Researcher: How does a binder grip a surface of prolines and leucines, with a few exposed backbone groups and charges at its edges? That is the problem at this site on the urease accessory protein UreE, from Cyanobacteriota.

The target sequence is: MQQSGAVTLVERLAPSDQRPLPLLQLPLDADQRTSLRGHRRSACGRDLVLQLPRGAALQPGERLLSADGALQVQVVAAPEPVMEVRSADPLALLQAAYHLGNRHVAMELHADRLVLLHDSVLADLLERRGLQVVSRRAPFAPEAGAYAGPEHHSHSHGH

The starting design, an 88-residue minibinder, is: NLKAKIKRLEKNIEFIKSLIRLFENGVFDKEEIIKQVKELREILGEELAEKIIKELEKKPEEKIKKILEEFLEELKKKLEKAKKEAAQ

Computed backbone of the complex, before any changes:
């Protein structure tokens, strides 16, 4: 009852906030990072409770502060099944990104590749179109989803 | 310089206070306290980190809080002295 209770996390720290606090890691995959409330478990097995303000998905590397201010917890992107999509033809890669976007497929966009969650049906389709598909386990940090409301505002001045 | 020394001492004091609280609340045991001191070595400074680790490794679990409190008191005295020097 007194010791070993769950640690409640209540605040998202700005990247510039460099506090000299003890730190635990919280591994979360991309889907888990969209959830800002609920029970979690740190990498070392400690019980955590998220009670964060409404907002965007947690970002890898982001640090969270406990209610008593004594502990910070860092979100780490947990490895998950992904596939990397490449082509020697840049237009083919752009076309793939367009078609995958129309299907609402979450992906990372890179100059020379796309990264998406492993999907054997999509892998077959992409390979039949001549794209190179390599599966592996890796952190996955997709682009922000569809622009509805606030994200249109954020790109107008904001960076 | 003296401002940088004061800032470092303040950071070290905050860190030690947090370790004490997490130990008291059962969130950290002795092993985790030592791990945290090792990981924050750059901020604490090599000399202080090694002193803390050496003292903690020697002692059983029930002495950990007292040891940390002794380091905290030592840092507070150094901070008070540094602030007096800065006011001159």
């Amino acid at each position: 009852m007194q010791q070993s209770g769950a640690v409640t996390l209540v605040e998202r720290l700005a990247p510039s906030d460099q506090r000299p606090l003890p730190l635990l890691q919280l591994p979360l995959d991309a889907d888990q990072r969209t959830s800002l409330r609920g029970h979690r478990r740190s990498a070392c097995g400690r019980d955590l409770v998220l009670q964060l303000p409404r907002g965007a998905a947690l970002q890898p590397g982001e640090r969270l502060l406990s209610a008593d201010g004594a502990l910070q917890v860092q979100v780490v992107a947990a490895p998950e099944p992904v596939m990397e999509v490449r082509s020697a033809d840049p237009l083919a890669l752009l076309q793939a990104a367009y078609h995958l976007g129309n299907r609402h497929v979450a992906m990372e966009l890179h100059a020379d590749r796309l990264v998406l969650l492993h999907d054997s049906v999509l892998a077959d389709l992409l390979e039949r179109r001549g794209l190179q598909v390599v599966s592996r386990r890796a952190p996955f940090a997709p682009e922000a989803g569809a622009y509805a409301g606030p994200e249109h505002h954020s790109h107008s001045h904001g960076h | 310089n003296l401002k940088a020394k004061i800032k470092r001492l303040e950071k070290n004091i905050e860190f030690i206070k947090s370790l004490i609280r997490l130990f008291e609340n059962g969130v950290f045991d002795k092993e985790e306290i030592i791990k945290q001191v090792k990981e924050l070595r750059e901020i604490l400074g090599e000399e202080l980190a090694e002193k803390i680790i050496k003292e903690l490794e020697k002692k059983p679990e029930e002495k950990i809080k007292k040891i940390l409190e002794e380091f905290l008191e030592e840092l507070k005295k150094k901070l008070e002295k540094a602030k007096k020097e800065a006011a001159q």

Modeller: All the structures and binding effects here are computed, not measured. The binder's first helix lies along the target's Pro20, Leu21 and Pro22 loop and reaches its Asp68 and Ala70. The binder's following loop and second helix add nonpolar contacts and hydrogen bonds to the target's backbone. Each variant mutates the binder and is compared with the parent sequence, meaning the best design so far.

Researcher: After the Glu24→Gln mutation, does predicted binding go down?

Modeller: No, it stays about level. This first-helix position makes no lasting contact with the target as either residue, so its charge appears to matter little. The parent keeps Glu24.

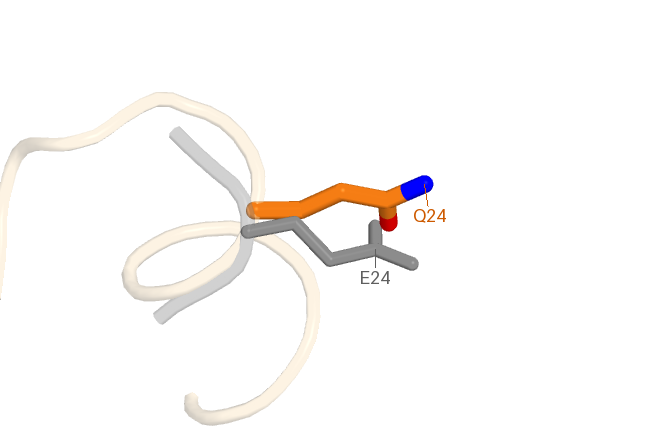
Glu24→Gln, with no target residue close enough to draw; close-ups show old side chains in gray, new ones in orange and target residues in blue. Throughout, dashed lines are the polar contacts of just the one model drawn; the description keeps to bonds found in a majority of the models.

Researcher: Is the variant with Glu14→Arg, Leu19→Ile, Phe23→Tyr and Asn25→Gly a stronger binder?

Modeller: No, it is predicted to be weaker. All four lie in the first helix. Arg14 keeps the glutamate's contact with the target's Leu21 but loses Pro20, while Ile19 still meets the target's Pro22. Position 23 stays clear of the target, and Gly25 gives up a few faint contacts. Glycine and isoleucine could also destabilize the helix, but no single mutation can be blamed, and none is kept.

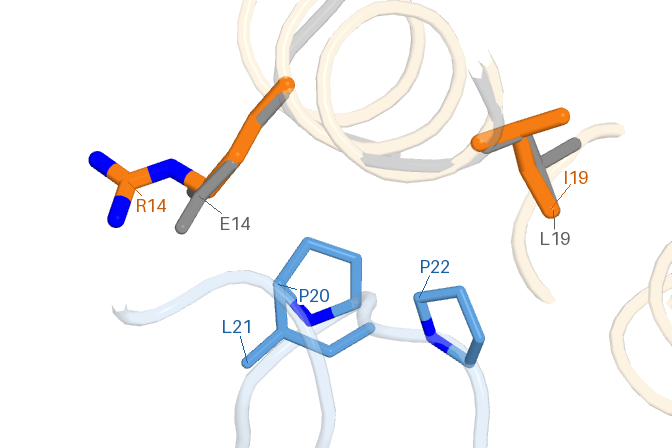
Glu14→Arg and Leu19→Ile beside the target's Pro20, Leu21 and Pro22.

Researcher: Is binding worse or better with Ser18→Thr?

Modeller: Far worse in the prediction, with no reliable placement of the binder. Ser18 sits on the first helix against the target's Pro22 and Ala70. Threonine adds a methyl branch close to the backbone, and I infer that this space is too tight for it.

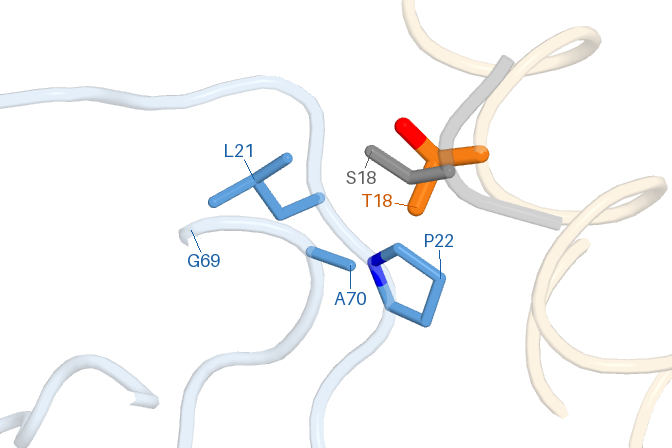
Ser18→Thr with the target's Leu21, Pro22, Gly69 and Ala70.

Researcher: Should Glu14→Thr be considered a downgrade from the parent sequence?

Modeller: No, it is a predicted upgrade. Glu14 lies against the target's Pro20 and Leu21, whereas threonine touches only Pro20. Having fewer contacts does not explain a gain, but a short, uncharged side chain may suit this nonpolar loop better than a carboxylate. Thr14 enters the parent sequence.

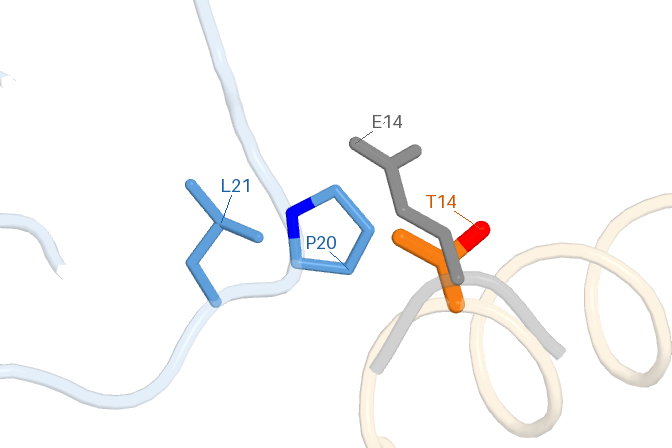
Glu14→Thr next to the target's Pro20 and Leu21.

Researcher: With Phe15→Ser, Leu22→Met, Glu32→Ala and Leu40→Arg together, does binding drop?

Modeller: Yes, predicted binding drops sharply, and the arrangement of the complex becomes uncertain. In the parent, Phe15 covers the target's Pro20, Leu21 and Pro22, and the binder's Leu22 meets Pro22, Ala70 and Leu71. Glu32 and Leu40, on the second helix, make little or no contact. Losing the aromatic ring is a plausible cause, though this variant does not isolate it.

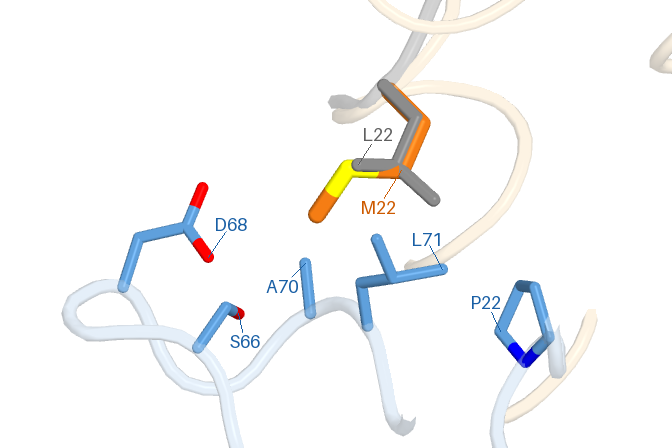
Leu22→Met, overlaid on the parent's pose, with the target's Pro22, Ser66, Asp68, Ala70 and Leu71.

Researcher: Do Lys11→Tyr, Phe28→Trp, Glu39→Ile and Leu40→Tyr make a stronger binder?

Modeller: No, a much weaker one is predicted, without a dependable binding position. The parent's Lys11 rests on the target's Pro20, and its loop residue Phe28 fits against the target's Pro22, Leu24 and Leu71. Positions 39 and 40 are peripheral. Tryptophan may overfill the phenylalanine's place, but the other mutations could contribute too.

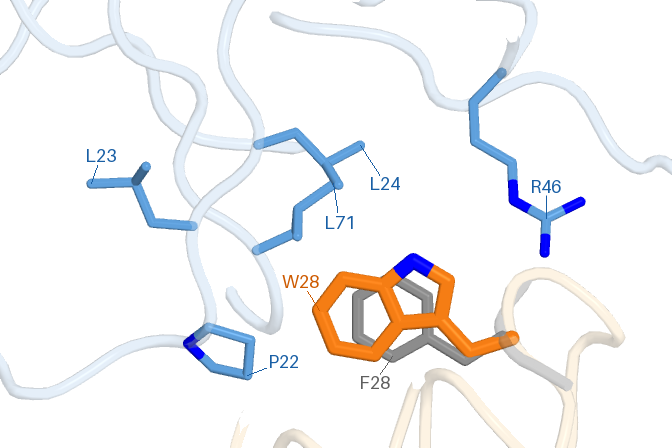
Phe28→Trp among the target's Pro22, Leu23, Leu24, Arg46 and Leu71.

Researcher: Is binding worse or better with Phe15→Leu, Leu19→Glu, Gln36→Asn and Glu39→Asp?

Modeller: Much worse, as modelled, and no convincing complex forms. The parent's Phe15, Leu19 and Gln36 all touch the target's Pro22, and Gln36 also hydrogen-bonds from the second helix to the backbone of the target's Leu23, which Glu39 only grazes. The variant shrinks the cover over the proline, puts a charge beside it and shortens the hydrogen-bonding side chain. Any of these could hurt.

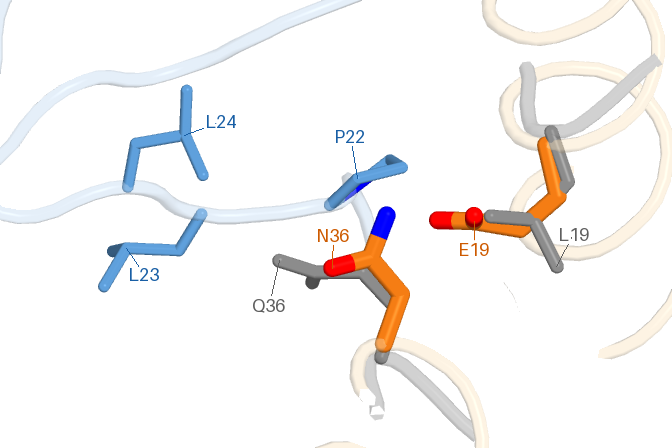
Gln36→Asn and Leu19→Glu, overlaid on the parent's pose, near the target's Pro22, Leu23 and Leu24.

Researcher: Is the combination of Arg21→Asn, Leu22→Met, Asn25→Tyr and Gln36→Lys a downgrade?

Modeller: Yes, a large predicted downgrade, with the binder's location unresolved. The parent's Arg21 and Gln36 hydrogen-bond to the target's backbone at Asp68 and Leu23, respectively. Both bonds are put at risk, while the nonpolar contact at position 22 changes shape and a ring arrives at the lightly engaged position 25. Their effects cannot be separated.

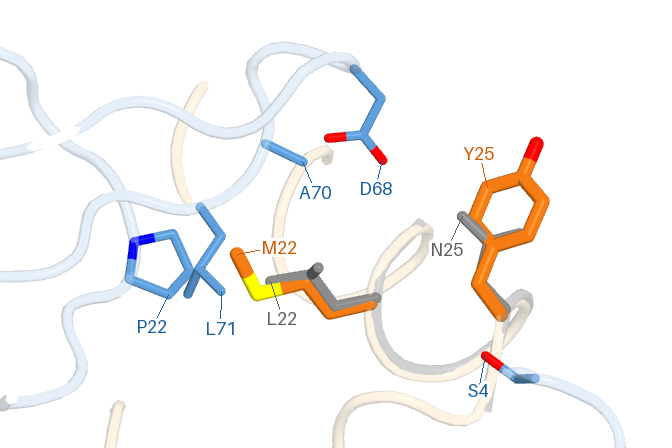
Leu22→Met and Asn25→Tyr, overlaid on the parent's pose, with the target's Ser4, Pro22, Asp68, Ala70 and Leu71.

Researcher: After Glu32→Phe, does binding go down?

Modeller: Yes, steeply in the prediction, which finds no trustworthy pose. Glu32 only brushes the target's Leu24 and Cys44, so its contacts do little to explain the loss. This edge of the interface may lack room for a ring, or the binder may benefit from the charge.

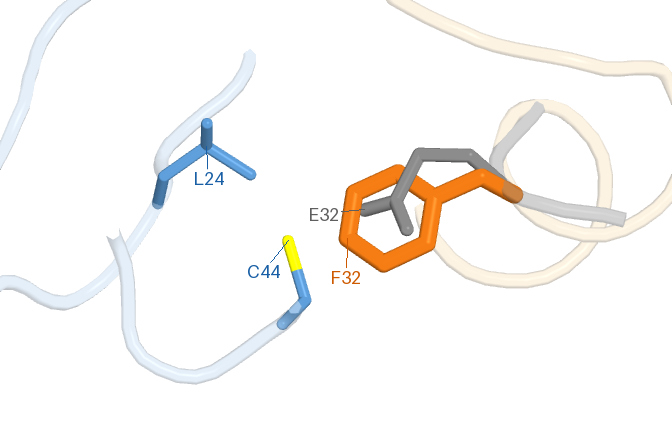
Glu32→Phe near the target's Leu24 and Cys44.

Researcher: Is the Leu19→Gln variant a stronger binder?

Modeller: No, it is predicted to be far weaker and cannot be placed with confidence. Leu19 lies against the target's Pro22. A polar amide there would probably give up water without finding a hydrogen-bond partner on the proline ring.

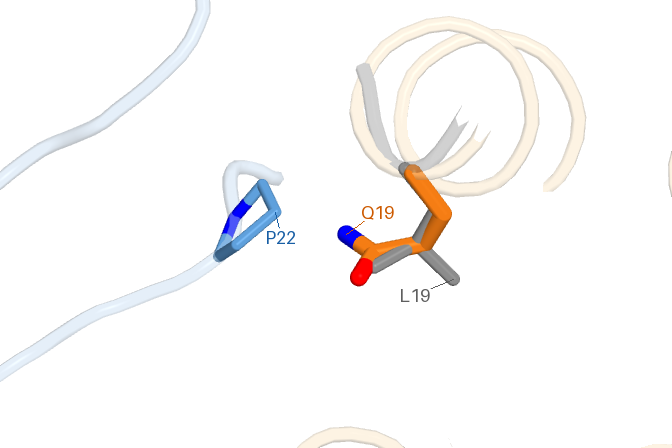
Leu19→Gln, overlaid on the parent's pose, beside the target's Pro22.

Researcher: Is binding worse or better with Ser18→Asn, Leu22→Ser, Phe28→Met and Gln36→Tyr?

Modeller: The prediction is far worse, with no settled binding mode. All four original residues touch the target's Pro22. The variant enlarges the closely fitted position 18, removes nonpolar surface at 22 and the ring at 28, and replaces the amide that bonds to the target's Leu23. The loss belongs to the set as a whole.

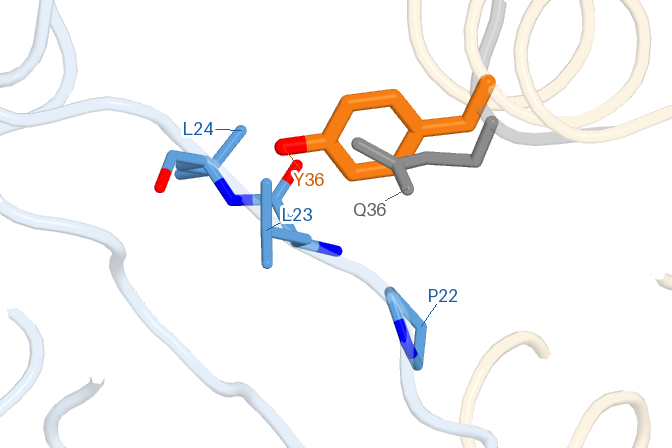
Gln36→Tyr, overlaid on the parent's pose, with the target's Pro22, Leu23 and Leu24.

Researcher: Should Leu22→Trp count as a downgrade from the parent sequence?

Modeller: Yes, a severe one in the prediction, and the docking becomes unreliable. The binder's Leu22 nestles among the target's Pro22, Ala70 and Leu71. Tryptophan is also hydrophobic, so the likely difficulty is fitting its broad, rigid rings into that space.

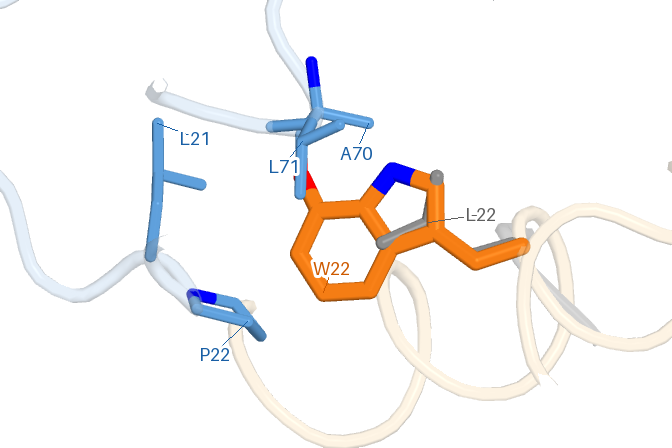
Leu22→Trp with the target's Leu21, Pro22, Ala70 and Leu71.

Researcher: Does binding fall after Ser18→Ala?

Modeller: No, predicted binding goes up instead. Alanine keeps the serine's contacts with the target's Pro22 and Ala70, and the gain comes even though Arg21 loses its hydrogen bond to the backbone of the target's Asp68. Alanine favors a helix and puts no hydroxyl against these nonpolar neighbors. Taken with the threonine result, this suggests a spot for something very small. Ala18 joins Thr14 in the parent sequence.

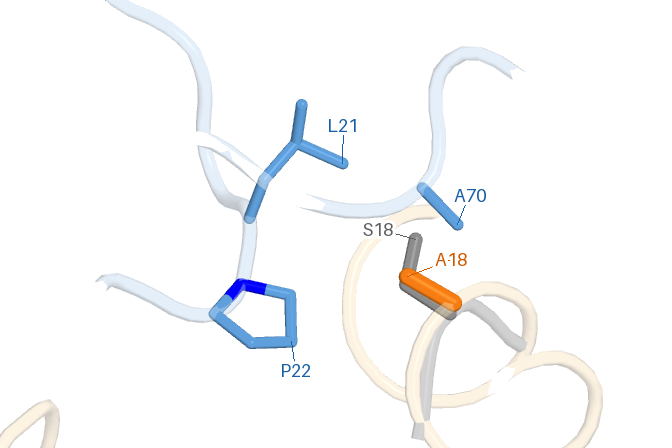
Ser18→Ala against the target's Leu21, Pro22 and Ala70.

Researcher: Is the Glu32→Tyr variant a stronger binder?

Modeller: No, it is predicted to bind much more weakly. Where glutamate skims the target's Leu24, tyrosine presses on both Leu24 and Cys44, and Arg21 regains its backbone hydrogen bond. These added contacts do not explain the result. Both aromatic residues tried here fare badly, so Glu32 stays.

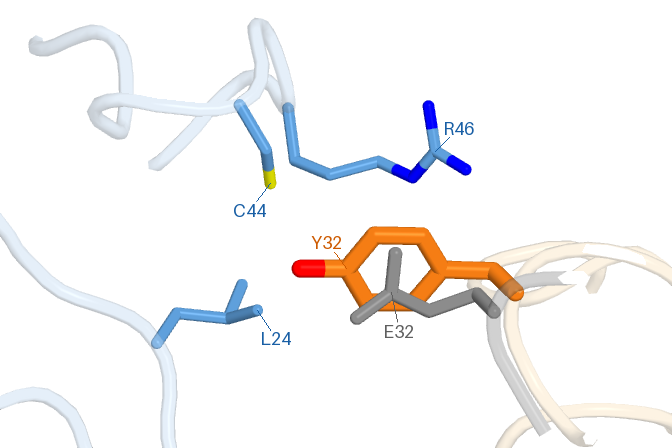
Glu32→Tyr with the target's Leu24, Cys44 and Arg46.

Researcher: Is binding worse or better with Asp29→Gly?

Modeller: Neither; the prediction is essentially unchanged. Neither residue holds a contact with the target from this loop position, and loops often accommodate glycine. The parent keeps Asp29.

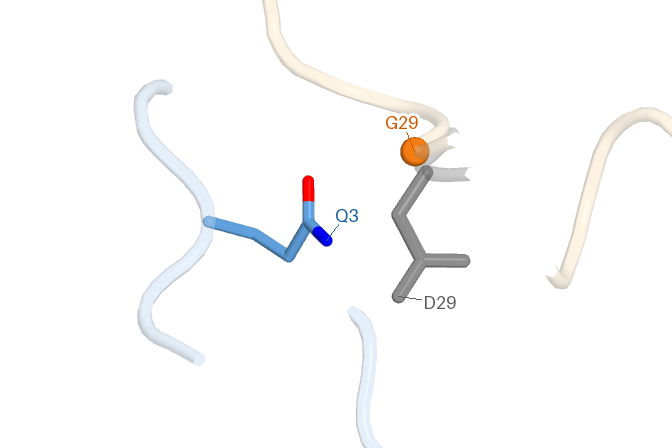
Asp29→Gly near the target's Gln3.

Researcher: Would Arg21→Lys be a downgrade?

Modeller: No, it is predicted to be a lateral move. Arginine lies along the target's Asp68 and Ala70 and forms a salt bridge with Asp68. Lysine touches the same pair but hydrogen-bonds to the Asp68 backbone instead. Either long, positive side chain seems to serve, and Arg21 remains.

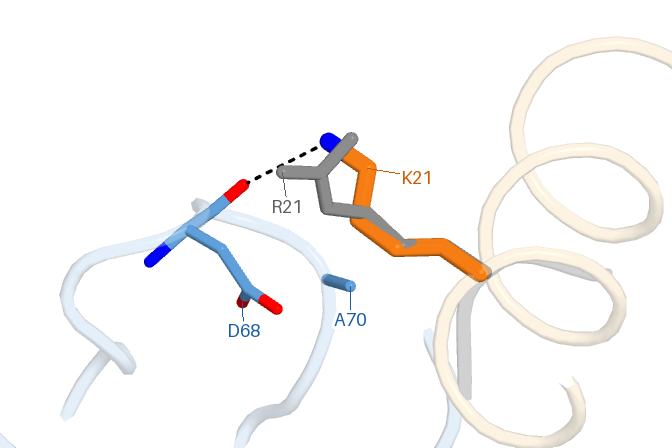
Arg21→Lys beside the target's Asp68 and Ala70.

Researcher: After Asn25→Lys, Leu40→His, Ile43→Met and Lys83→Arg, does binding go down?

Modeller: No, it rises in the prediction. Asn25 hardly reaches the target's Asp68, whereas Lys25 forms a salt bridge with it. His40 turns a glancing contact with the target's Leu21 into a hydrogen bond to its backbone. Met43, on the second helix, rests on the target's Pro20 as isoleucine does, and position 83, on the fourth helix, stays away from the interface. The binder's Asp29 also gains a salt bridge with the target's Arg46. The new polar pairings plausibly help, but no one mutation can take the credit. All four enter the parent sequence.

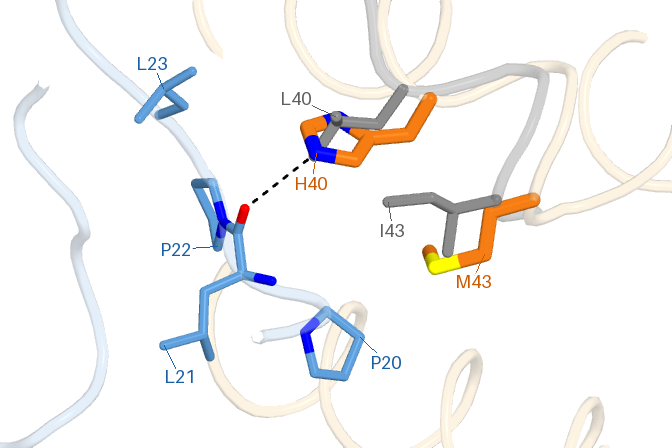
Leu40→His and Ile43→Met along the target's Pro20, Leu21, Pro22 and Leu23.

Researcher: Is the Leu19→Ala variant a stronger binder?

Modeller: No, it is predicted to bind about as well. Alanine retains only a trace of the leucine's contact with the target's Pro22, but His40 now touches that proline and Phe15 gains a backbone-to-backbone hydrogen bond with the target's Pro20, which may compensate. Lost bulk seems easier to absorb here than glutamine's polarity, although the two have different parents. Leu19 stays.

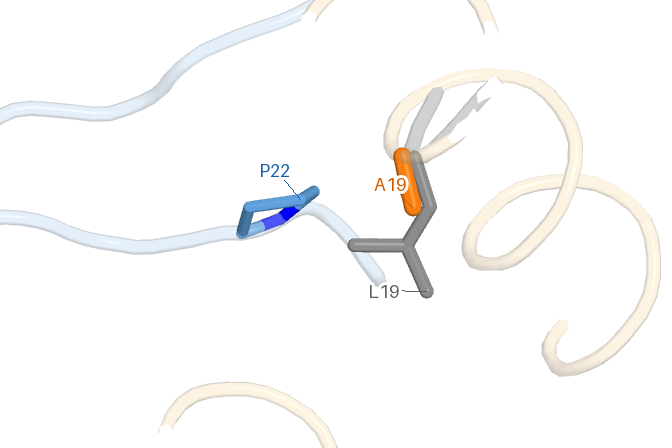
Leu19→Ala beside the target's Pro22.

Researcher: Which design comes out best overall?

Modeller: The one carrying Glu14→Thr, Ser18→Ala, Asn25→Lys, Leu40→His, Ile43→Met and Lys83→Arg. It is predicted to bind far better than the starting design, with a confidently modelled interface.

Its sequence is: NLKAKIKRLEKNITFIKALIRLFEKGVFDKEEIIKQVKEHREMLGEELAEKIIKELEKKPEEKIKKILEEFLEELKKKLEKARKEAAQ

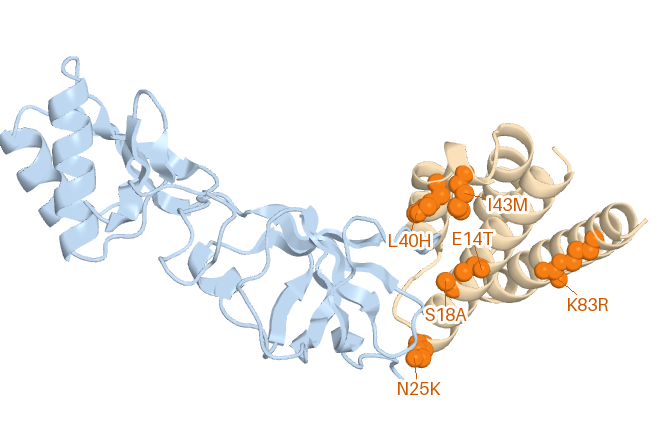
The final complex, with the target in pale blue, the binder in pale orange and side chains that differ from the start as orange spheres.

Researcher: What does this target want from a binder?

Modeller: The predictions favor a close, largely nonpolar fit around its Pro20 to Pro22 loop. The binder's Phe15, Ala18, Leu19, Leu22 and Phe28 surround Pro22, while Lys11, Thr14 and Met43 cover Pro20. Position 18 does best tiny and nonpolar, position 14 does well short and uncharged, and position 19 accepts leucine or alanine. The two phenylalanines look worth keeping, though they change only in combinations.

Around that center, the favored design hydrogen-bonds to the target's backbone through Arg21, Val27, Gln36 and His40. It also pairs Lys25 with the target's Asp68, and Asp29 with the target's Arg46. Position 21 takes either arginine or lysine.

The predictions argue against threonine at binder position 18, glutamine at 19, tryptophan at 22 and phenylalanine or tyrosine at 32. They favor side chains that match the available space and polarity over ones that simply touch more of the target.